# Side-chain chemistry of a nanobody against a Thiocapsa sporulation domain

The chemical problem at this site was a mixed surface. Its β-strands offered backbone groups for hydrogen bonding, while charged side chains, including arginines and aspartates, lay among methionine, isoleucine and aromatic residues. A binder had to accommodate both kinds of chemistry within a small area.

The target was a sporulation domain protein from an unclassified Thiocapsa, possibly just one domain of the full protein, and the binder was a 125-residue nanobody (VHH). Every structure and binding effect described here came from computational prediction, so each is a plausible estimate that was never measured.

Target sequence: MPTSTTGKGFAVQVGSFKRAADAERLKAELALLGISSRVEVATVPGGDTYHRVRTGPYADKAAVEKVRALLKRNGKDAMTIPIK

Starting nanobody: QVQLVESGGGSVQAGGSLRLSCVASGDTISTYNIGWFRQAPGKEREGVAALRKRDGRTYYADSVKGRFTVSLDNAKNTVYLQMNSLKPEDTALYYCAATQSRYSPWGDPSQYEYWGQGTQVTVSA

Structure prediction before any mutation:
């Protein structure tokens, strides 16, 4: 029986940027496509920060593939993030 | 989610060699694009080498081409960075990073999701 470690679903990361303004621009572009998103600030070892534009959560991979297909049609690559 | 731990750093005289290891746990390292980055005090983090998962293609910064080699050992779930002919300019904290992005631009640290804590390399004249 699989554990439920991914039972909280998936997020989709549409971009990651050094500058906050670039992340906000992408968030606005996604809103025009009808996609609600958020900017999450990540600090990596060494102290650098990145502004990551994420949408979701989505319940399963099928829901993720629908949003990724919409993103791809609009020229946006996206990465799937399992939510713990 | 993958966790990454670097090792193999240390102090060496110029002209020497070191091999860094990036051991993955929690997931299979070969399903990720792997990048080696370094950061010297007061400088921005820079890409050193990368391994693309799809075809195994490798990438290197001009400053390390011919001296550094990245490789994968699937059995040990480990990526290596072999560093030969080391120079004082190679002194830095070296990081291993991973991403599952399909179109991972090499050398851009913002595109990497998972990071190790770093291993120090010090090269003395």
């Amino acid at each position: 029986m699989p554990t439920s470690t991914t039972g909280k679903g998936f997020a989709v990361q549409v971009g990651s940027f050094k500058r906050a303004a670039d992340a906000e621009r992408l968030k606005a572009e996604l809103a025009l496509l009808g996609i609600s998103s958020r900017v999450e600030v990540a600090t990596v070892p060494g102290g650098d920060t990145y502004h990551r534009v994420r949408t979701g959560p989505y319940a399963d991979k099928a829901a993720v593939e629908k949003v990724r297909a919409l993103l791809k049609r609009n020229g946006k690559d996206a990465m799937t993030i399992p939510i713990k | 989610q993958v966790q990454l731990v670097e090792s193999g750093g240390g102090s060496v005289q110029a002209g020497g060699s070191l091999r860094l290891s990036c051991v993955a746990s929690g997931d299979t390292i070969s399903t990720y694009n792997i990048g080696w980055f370094r950061q010297a005090p007061g400088k921005e983090r820079e890409g050193v080498a990368a391994l693309r998962k799809r075809d195994g293609r490798t990438y290197y910064a001009d400053s390390v081409k011919g001296r550094f080699t990245v490789s994968l050992d699937n059995a040990k779930n480990t990526v290596y960075l072999q560093m030969n002919s080391l120079k004082p300019e190679d002194t830095a904290l070296y990081y291993c990073a991973a991403t599952q992005s399909r179109y991972s631009p090499w050398g851009d640290p913002s595109q990497y999701e998972y990071w190790g804590q770093g291993t120090q390399v010090t090269v003395s004249a």

Residues are numbered sequentially along each chain, without an antibody numbering scheme. In the starting model, the nanobody's third complementarity-determining region (CDR3) reached target Ser16, Tyr50, Arg52, Arg54 and Asp77. Its framework contributed too: Glu44 formed a salt bridge with target Lys18, Arg45 formed one with target Asp48, and Tyr95, Trp115 and Gln117 rested against target Pro45.

Each candidate carried one mutation in the binder's CDR3 and was compared with the template, meaning the best design up to that point.

## 1. Candidate p.Gln100Ala

The mutation p.Gln100Ala was predicted to be neutral. Binder Gln100 had only grazed target Met79, whereas the alanine settled against it. A methyl group is a reasonable partner for methionine's nonpolar side chain, but the contact was presumably too modest to matter. The starting design remained the template.

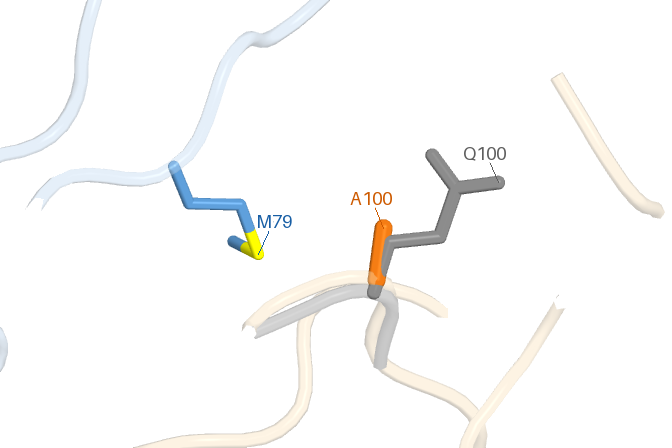
The p.Gln100Ala mutation beside target Met79, with the old side chain in gray, the new one in orange and target residues in blue. Here and below, any dashes link polar atoms that lie close in one sampled model; the text follows the consensus of the predictions, so the two can differ.

## 2. Candidate p.Ser110Asn

With p.Ser110Asn, predicted affinity decreased sharply. Binder Ser110 had hydrogen bonded with target Ser16, using both its own backbone and the target's, and had also lain against target Tyr50. The asparagine variant could not be placed reliably on the target. Although asparagine is also polar, it is larger and has different bonding geometry, so it may not have fitted where the chains approached so closely. The template kept its serine.

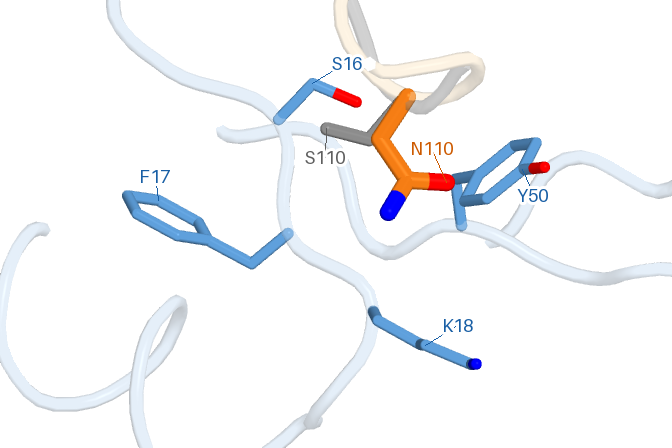
The p.Ser110Asn variant overlaid on the template's pose, with target Ser16, Phe17, Lys18 and Tyr50.

## 3. Candidate p.Glu113Asp

Shortening an acidic side chain through p.Glu113Asp was predicted to be strongly deleterious. Binder Glu113 had formed salt bridges with target Arg52 and Arg54, and with aspartate the model found no dependable binding arrangement. The charge was the same, but the reach was one methylene shorter. One possible reading is that this left a carboxylate poorly paired near target Met79 and Ile81, where shedding its water would be costly. The mutation was dropped.

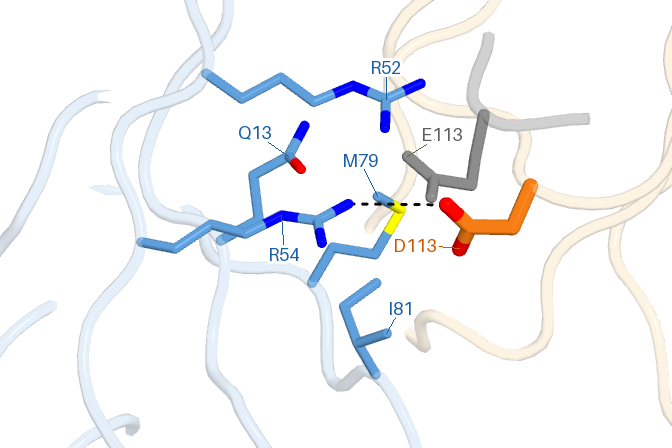
The p.Glu113Asp mutation among target Gln13, Arg52, Arg54, Met79 and Ile81.

## 4. Candidate p.Tyr103Arg

Predicted affinity was essentially unchanged by p.Tyr103Arg. Binder Tyr103 had leaned against target Asp77, and arginine did the same. A positive charge beside an aspartate looks attractive on paper, but no salt bridge appeared in the model. The position seemed to accept either large side chain as a contact surface, and tyrosine stayed in the template.

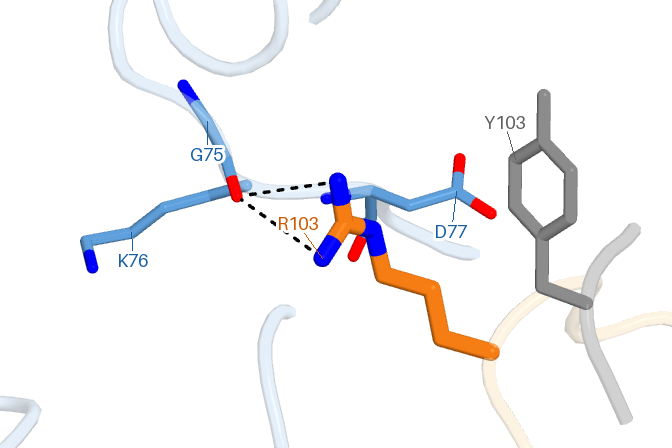
The p.Tyr103Arg mutation next to target Gly75, Lys76 and Asp77.

## 5. Candidate p.Gln100Leu

The p.Gln100Leu candidate was level with the template by the score. Leucine turned the glancing contact of binder Gln100 with target Met79 into proper packing, as alanine had. Since neither a small nor a larger nonpolar side chain changed the outcome, position 100 appeared tolerant, with little to gain from this contact. Glutamine was retained.

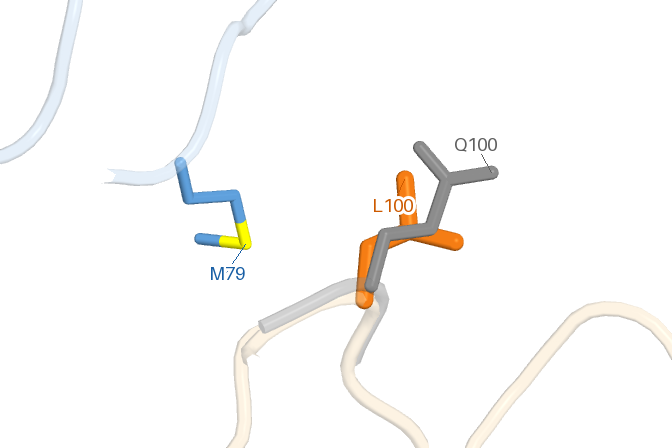
The p.Gln100Leu mutation and target Met79.

## 6. Candidate p.Pro109Asp

The p.Pro109Asp variant was predicted to bind much more weakly. Binder Pro109 had sat against the ring of target Tyr50, a common pairing in which proline's compact ring lies on an aromatic surface. With aspartate, the placement of the nanobody became uncertain. A strongly hydrated carboxylate was probably a poor substitute next to that ring and the nearby target Val44 and Pro45. The template was unchanged.

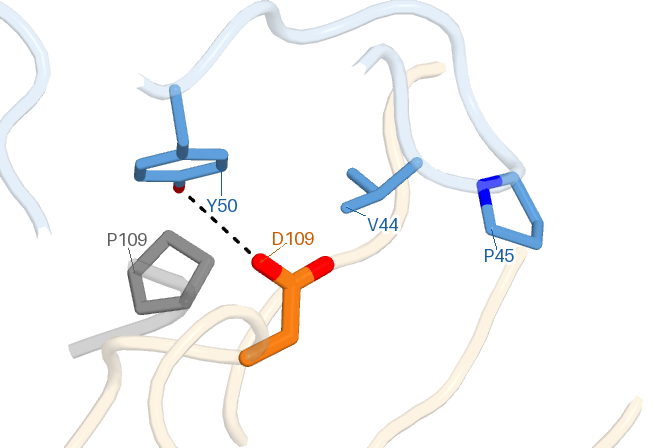
The p.Pro109Asp mutation near target Val44, Pro45 and Tyr50.

## 7. Candidate p.Tyr112Phe

Removing a hydroxyl group with p.Tyr112Phe was expected neither to help nor to hurt. Binder Tyr112 had hydrogen bonded to target Arg52 through its backbone, and phenylalanine preserved that bond. Because the interaction belonged to the main chain, the hydroxyl was apparently dispensable. With no advantage to the swap, the template kept tyrosine.

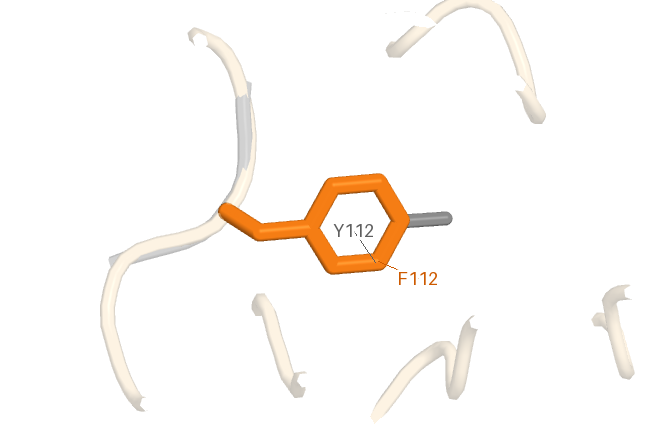
The p.Tyr112Phe mutation, with no target residue near enough to be drawn.

## 8. Candidate p.Pro109Ala

For p.Pro109Ala, the predicted effect was neutral. Alanine only brushed target Tyr50, giving up much of the contact that binder Pro109 had made. This suggested that neither proline's rigidity nor its full contact with the ring was essential. The earlier aspartate result therefore more likely reflected what had been introduced than what had been removed. Proline stayed in place.

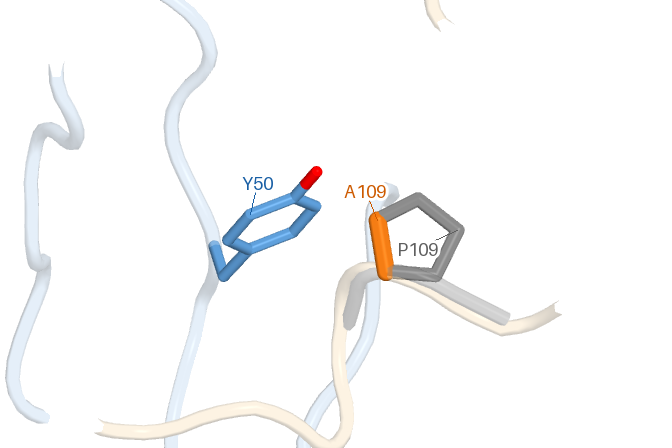
The p.Pro109Ala mutation beside target Tyr50.

## 9. Candidate p.Ser110Met

The mutation p.Ser110Met was expected to hurt binding. The hydrogen bonds of binder Ser110 with target Ser16 and its contact with target Tyr50 gave way to a model with no trustworthy pose. Methionine is flexible and can suit aromatic neighbors, but it is much longer than serine and has no hydroxyl. Together with the asparagine result, which was more severe, this pointed to a need for a small residue here. The mutation was not adopted.

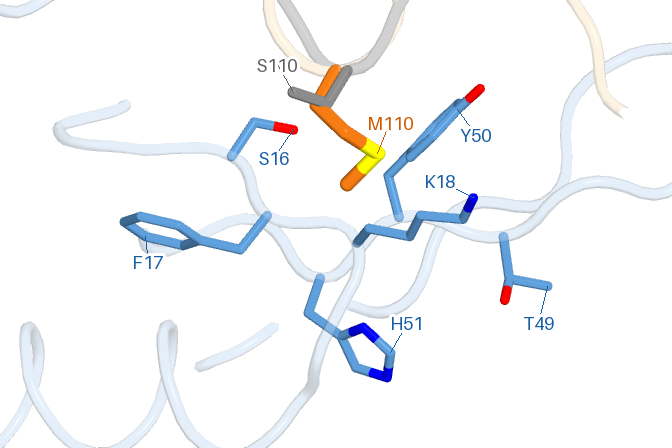
The p.Ser110Met variant superimposed on the template's pose, with target Ser16, Phe17, Lys18, Thr49, Tyr50 and His51.

## 10. Candidate p.Pro109Leu

By the score, p.Pro109Leu was far inferior to the template. Where binder Pro109 had rested on target Tyr50, leucine left the complex without a well-defined arrangement. Leucine ordinarily packs well against aromatic rings, so hydrophobic character alone was evidently insufficient. Given that alanine was tolerated, the likelier problem was the bulk of the branched side chain. The template again kept proline.

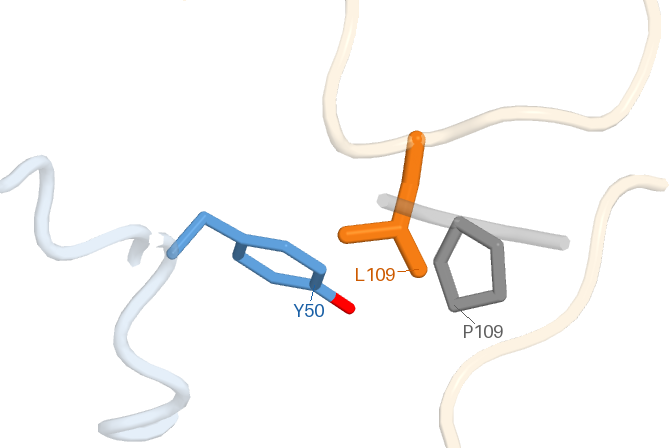
The p.Pro109Leu mutation and target Tyr50.

## 11. Candidate p.Pro109Arg

A large decrease in predicted affinity followed p.Pro109Arg. The contact between binder Pro109 and target Tyr50 could no longer be assessed, because the variant did not dock convincingly. In principle, arginine could have stacked on the tyrosine or paired with nearby target Asp48. However, acidic, nonpolar and basic replacements larger than alanine had now all fared badly, which made limited space the simplest inference. This candidate was set aside.

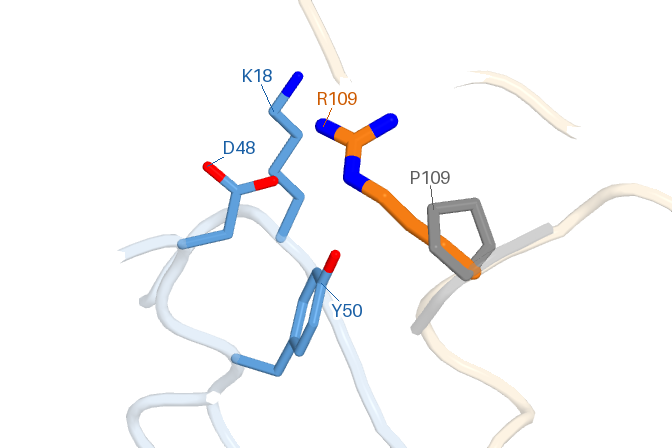
The p.Pro109Arg variant placed on the template's pose, with target Lys18, Asp48 and Tyr50.

## 12. Candidate p.Arg102Trp

The p.Arg102Trp mutation was predicted to be highly deleterious. Binder Arg102 had been close to target Arg68 and Lys72, an apparently unfavorable grouping of positive charges. Tryptophan removed the binder's share of that charge, yet the model could no longer settle on a pose. The contacts did not explain this result, though the rigid indole may have disturbed the loop. Arginine remained in the template.

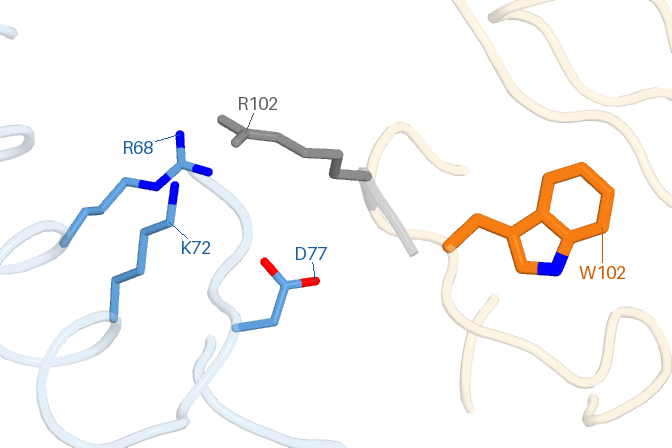
The p.Arg102Trp variant overlaid on the template's pose, near target Arg68, Lys72 and Asp77.

## 13. Candidate p.Gln111Leu

Binding was expected to suffer greatly from p.Gln111Leu. Binder Gln111 had made a hydrogen bond to the backbone of target Ser16, and the leucine variant yielded no reliable complex. Leucine is similar in size to glutamine, but its side chain cannot hydrogen bond. It may therefore have left a polar group on the target strand without a partner. The template retained glutamine.

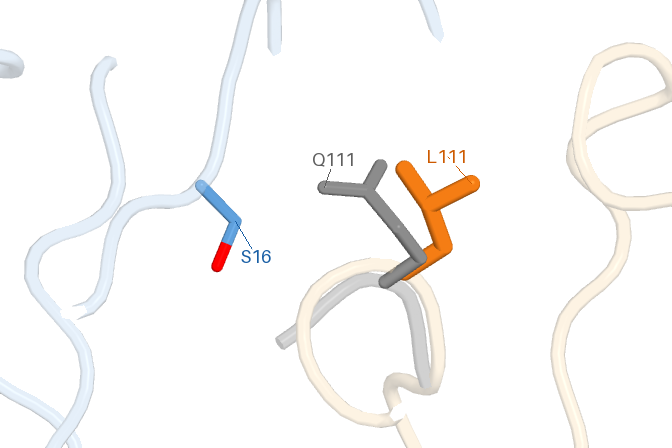
The p.Gln111Leu variant superimposed on the template's pose, beside target Ser16.

## 14. Candidate p.Glu113Ile

With p.Glu113Ile, predicted affinity increased. The salt bridges from binder Glu113 to target Arg52 and Arg54 disappeared, and isoleucine instead nestled against target Met79 and Ile81. Elsewhere, binder framework residue Gln117 lost its contact with target Pro45.

Exposed salt bridges often contribute little once the cost of removing water is counted, whereas covering nonpolar surface tends to be favorable. That trade plausibly explained the gain. It also meant that lost salt bridges alone could not account for the aspartate result. More likely, aspartate had paired poorly with the arginines while offering nothing to the nonpolar patch. This candidate became the new template.

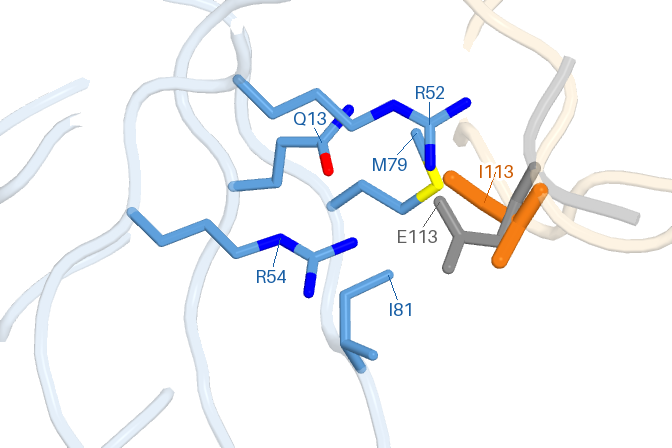
The p.Glu113Ile mutation among target Gln13, Arg52, Arg54, Met79 and Ile81.

## 15. Candidate p.Pro109Ser

Added to the template carrying Ile113, p.Pro109Ser was predicted to be neutral. Serine replaced the packing of binder Pro109 against target Tyr50 with a hydrogen bond to the same residue, and binder Gln117 regained its contact with target Pro45. These changes brought no net advantage. The result did support the size interpretation, since a small polar residue was tolerated just as a small nonpolar one had been. The mutation was not carried forward.

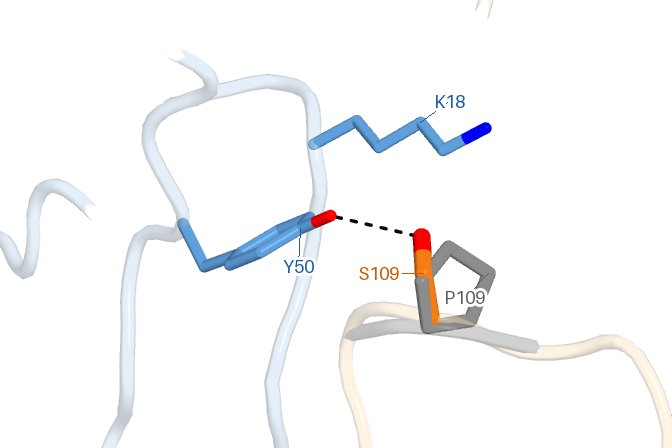
The p.Pro109Ser mutation near target Lys18 and Tyr50.

## 16. Candidate p.Tyr112Met

The p.Tyr112Met candidate was predicted to bind more weakly than the template. The backbone hydrogen bond from binder position 112 to target Arg52 survived, and binder Gln100 even gained contact with target Met79, so the contacts gave no clear reason for the decline. Since phenylalanine had been tolerated on the earlier template, an aromatic ring here may have supported the shape of CDR3 itself. Tyrosine was kept.

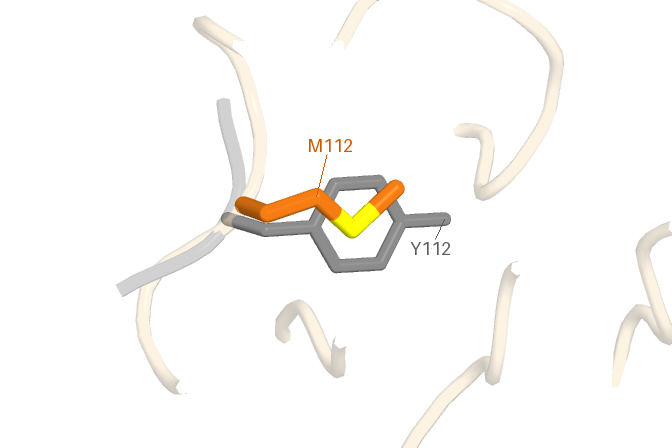
The p.Tyr112Met mutation, for which no target residue lies close enough to be shown.

## 17. Candidate p.Ser101Met

The mutation p.Ser101Met was predicted to be beneficial. Binder Ser101, originally hydrogen bonded to target Asp77, lay against target Met79 in the current template. Methionine reached across both residues, and its long, flexible side chain probably covered this surface more fully.

The surrounding contacts shifted as well. Binder Gln100 came against target Met79, and the backbone of binder Arg102 gained a hydrogen bond to target Asp77. Binder Ser110 exchanged packing against target Ser16 for packing against target Phe17, while binder Ile113 lost contact with target Ile81. The benefit may thus have come partly from a reseating of the loop. This candidate, carrying Met101 and Ile113, became the template.

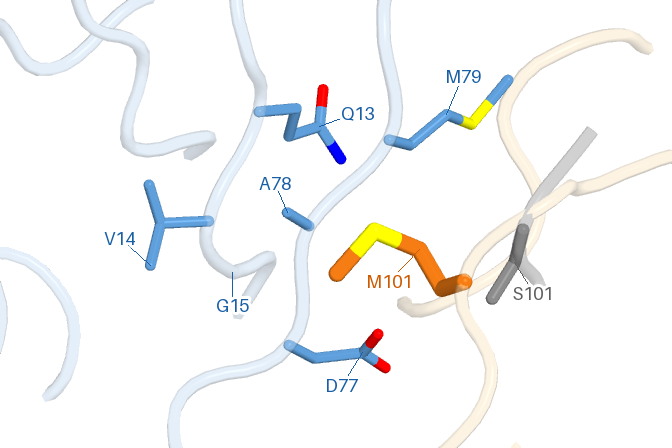
The p.Ser101Met mutation with target Gln13, Val14, Gly15, Asp77, Ala78 and Met79.

## 18. Candidate p.Arg102Ala

Against that template, p.Arg102Ala was inferior by the score. Alanine preserved the backbone hydrogen bond from binder Arg102 to target Asp77, so the direct contact did not explain the loss. Both a bulky and a small uncharged replacement had now been unfavorable. Arginine may have contributed through loop conformation or longer-range electrostatics, although neither was demonstrated. It stayed in the template.

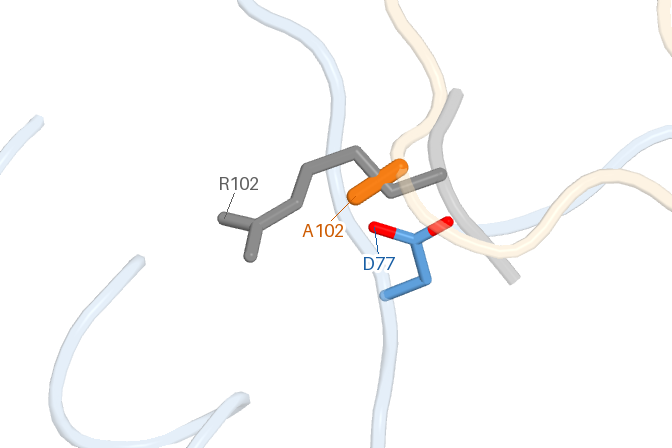
The p.Arg102Ala mutation beside target Asp77.

## The final design and what the target favored

The best design overall was candidate 17, which combined p.Glu113Ile and p.Ser101Met. It was far superior to the starting nanobody by the score, and its interface was predicted with confidence.

Final nanobody: QVQLVESGGGSVQAGGSLRLSCVASGDTISTYNIGWFRQAPGKEREGVAALRKRDGRTYYADSVKGRFTVSLDNAKNTVYLQMNSLKPEDTALYYCAATQMRYSPWGDPSQYIYWGQGTQVTVSA

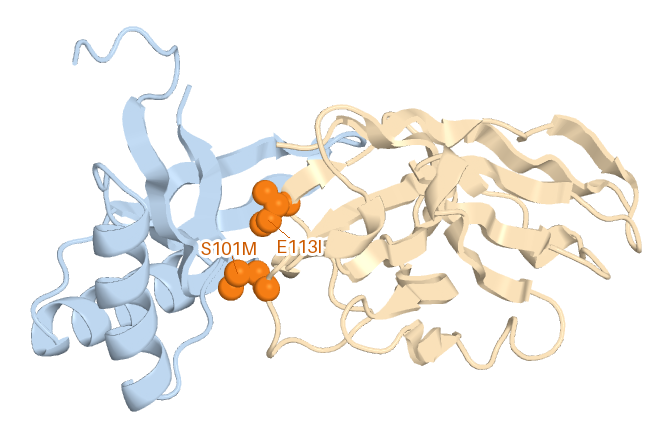
The whole final complex, with the target in pale blue, the binder in pale orange and the side chains that differ from the start as orange spheres.

The predictions favored nonpolar side chains around target Met79, specifically methionine at binder position 101 and isoleucine at 113. In the final model, Met101 also covered target Asp77 and Ile113 also lay against target Arg52, while binder Gln100 and Tyr114 joined the contact with Met79. Extra hydrophobicity at position 100 offered no advantage, and aspartate at 113 was strongly disfavored.

Around target Ser16 and Tyr50, the predictions favored compact residues and preserved hydrogen bonds. Binder position 109 accepted proline, alanine or serine, but not aspartate, leucine or arginine. Serine at 110 and glutamine at 111, both bonded to the backbone of target Ser16, were preferred over every replacement tried. Binder position 112 favored an aromatic ring and 102 favored arginine, even though both bonded to the target through their backbones, while 103 accepted tyrosine or arginine.

The binder's framework completed the modelled interface, with Glu44 and Arg45 pairing with target Lys18 and Asp48, Tyr95 meeting target Pro45, and Trp115 meeting target Val44 and Pro45. Those positions were never varied, so their importance remained untested. Overall, the predictions favored covering the Met79 patch while avoiding added bulk near Tyr50 and any loss of hydrogen bonding at Ser16.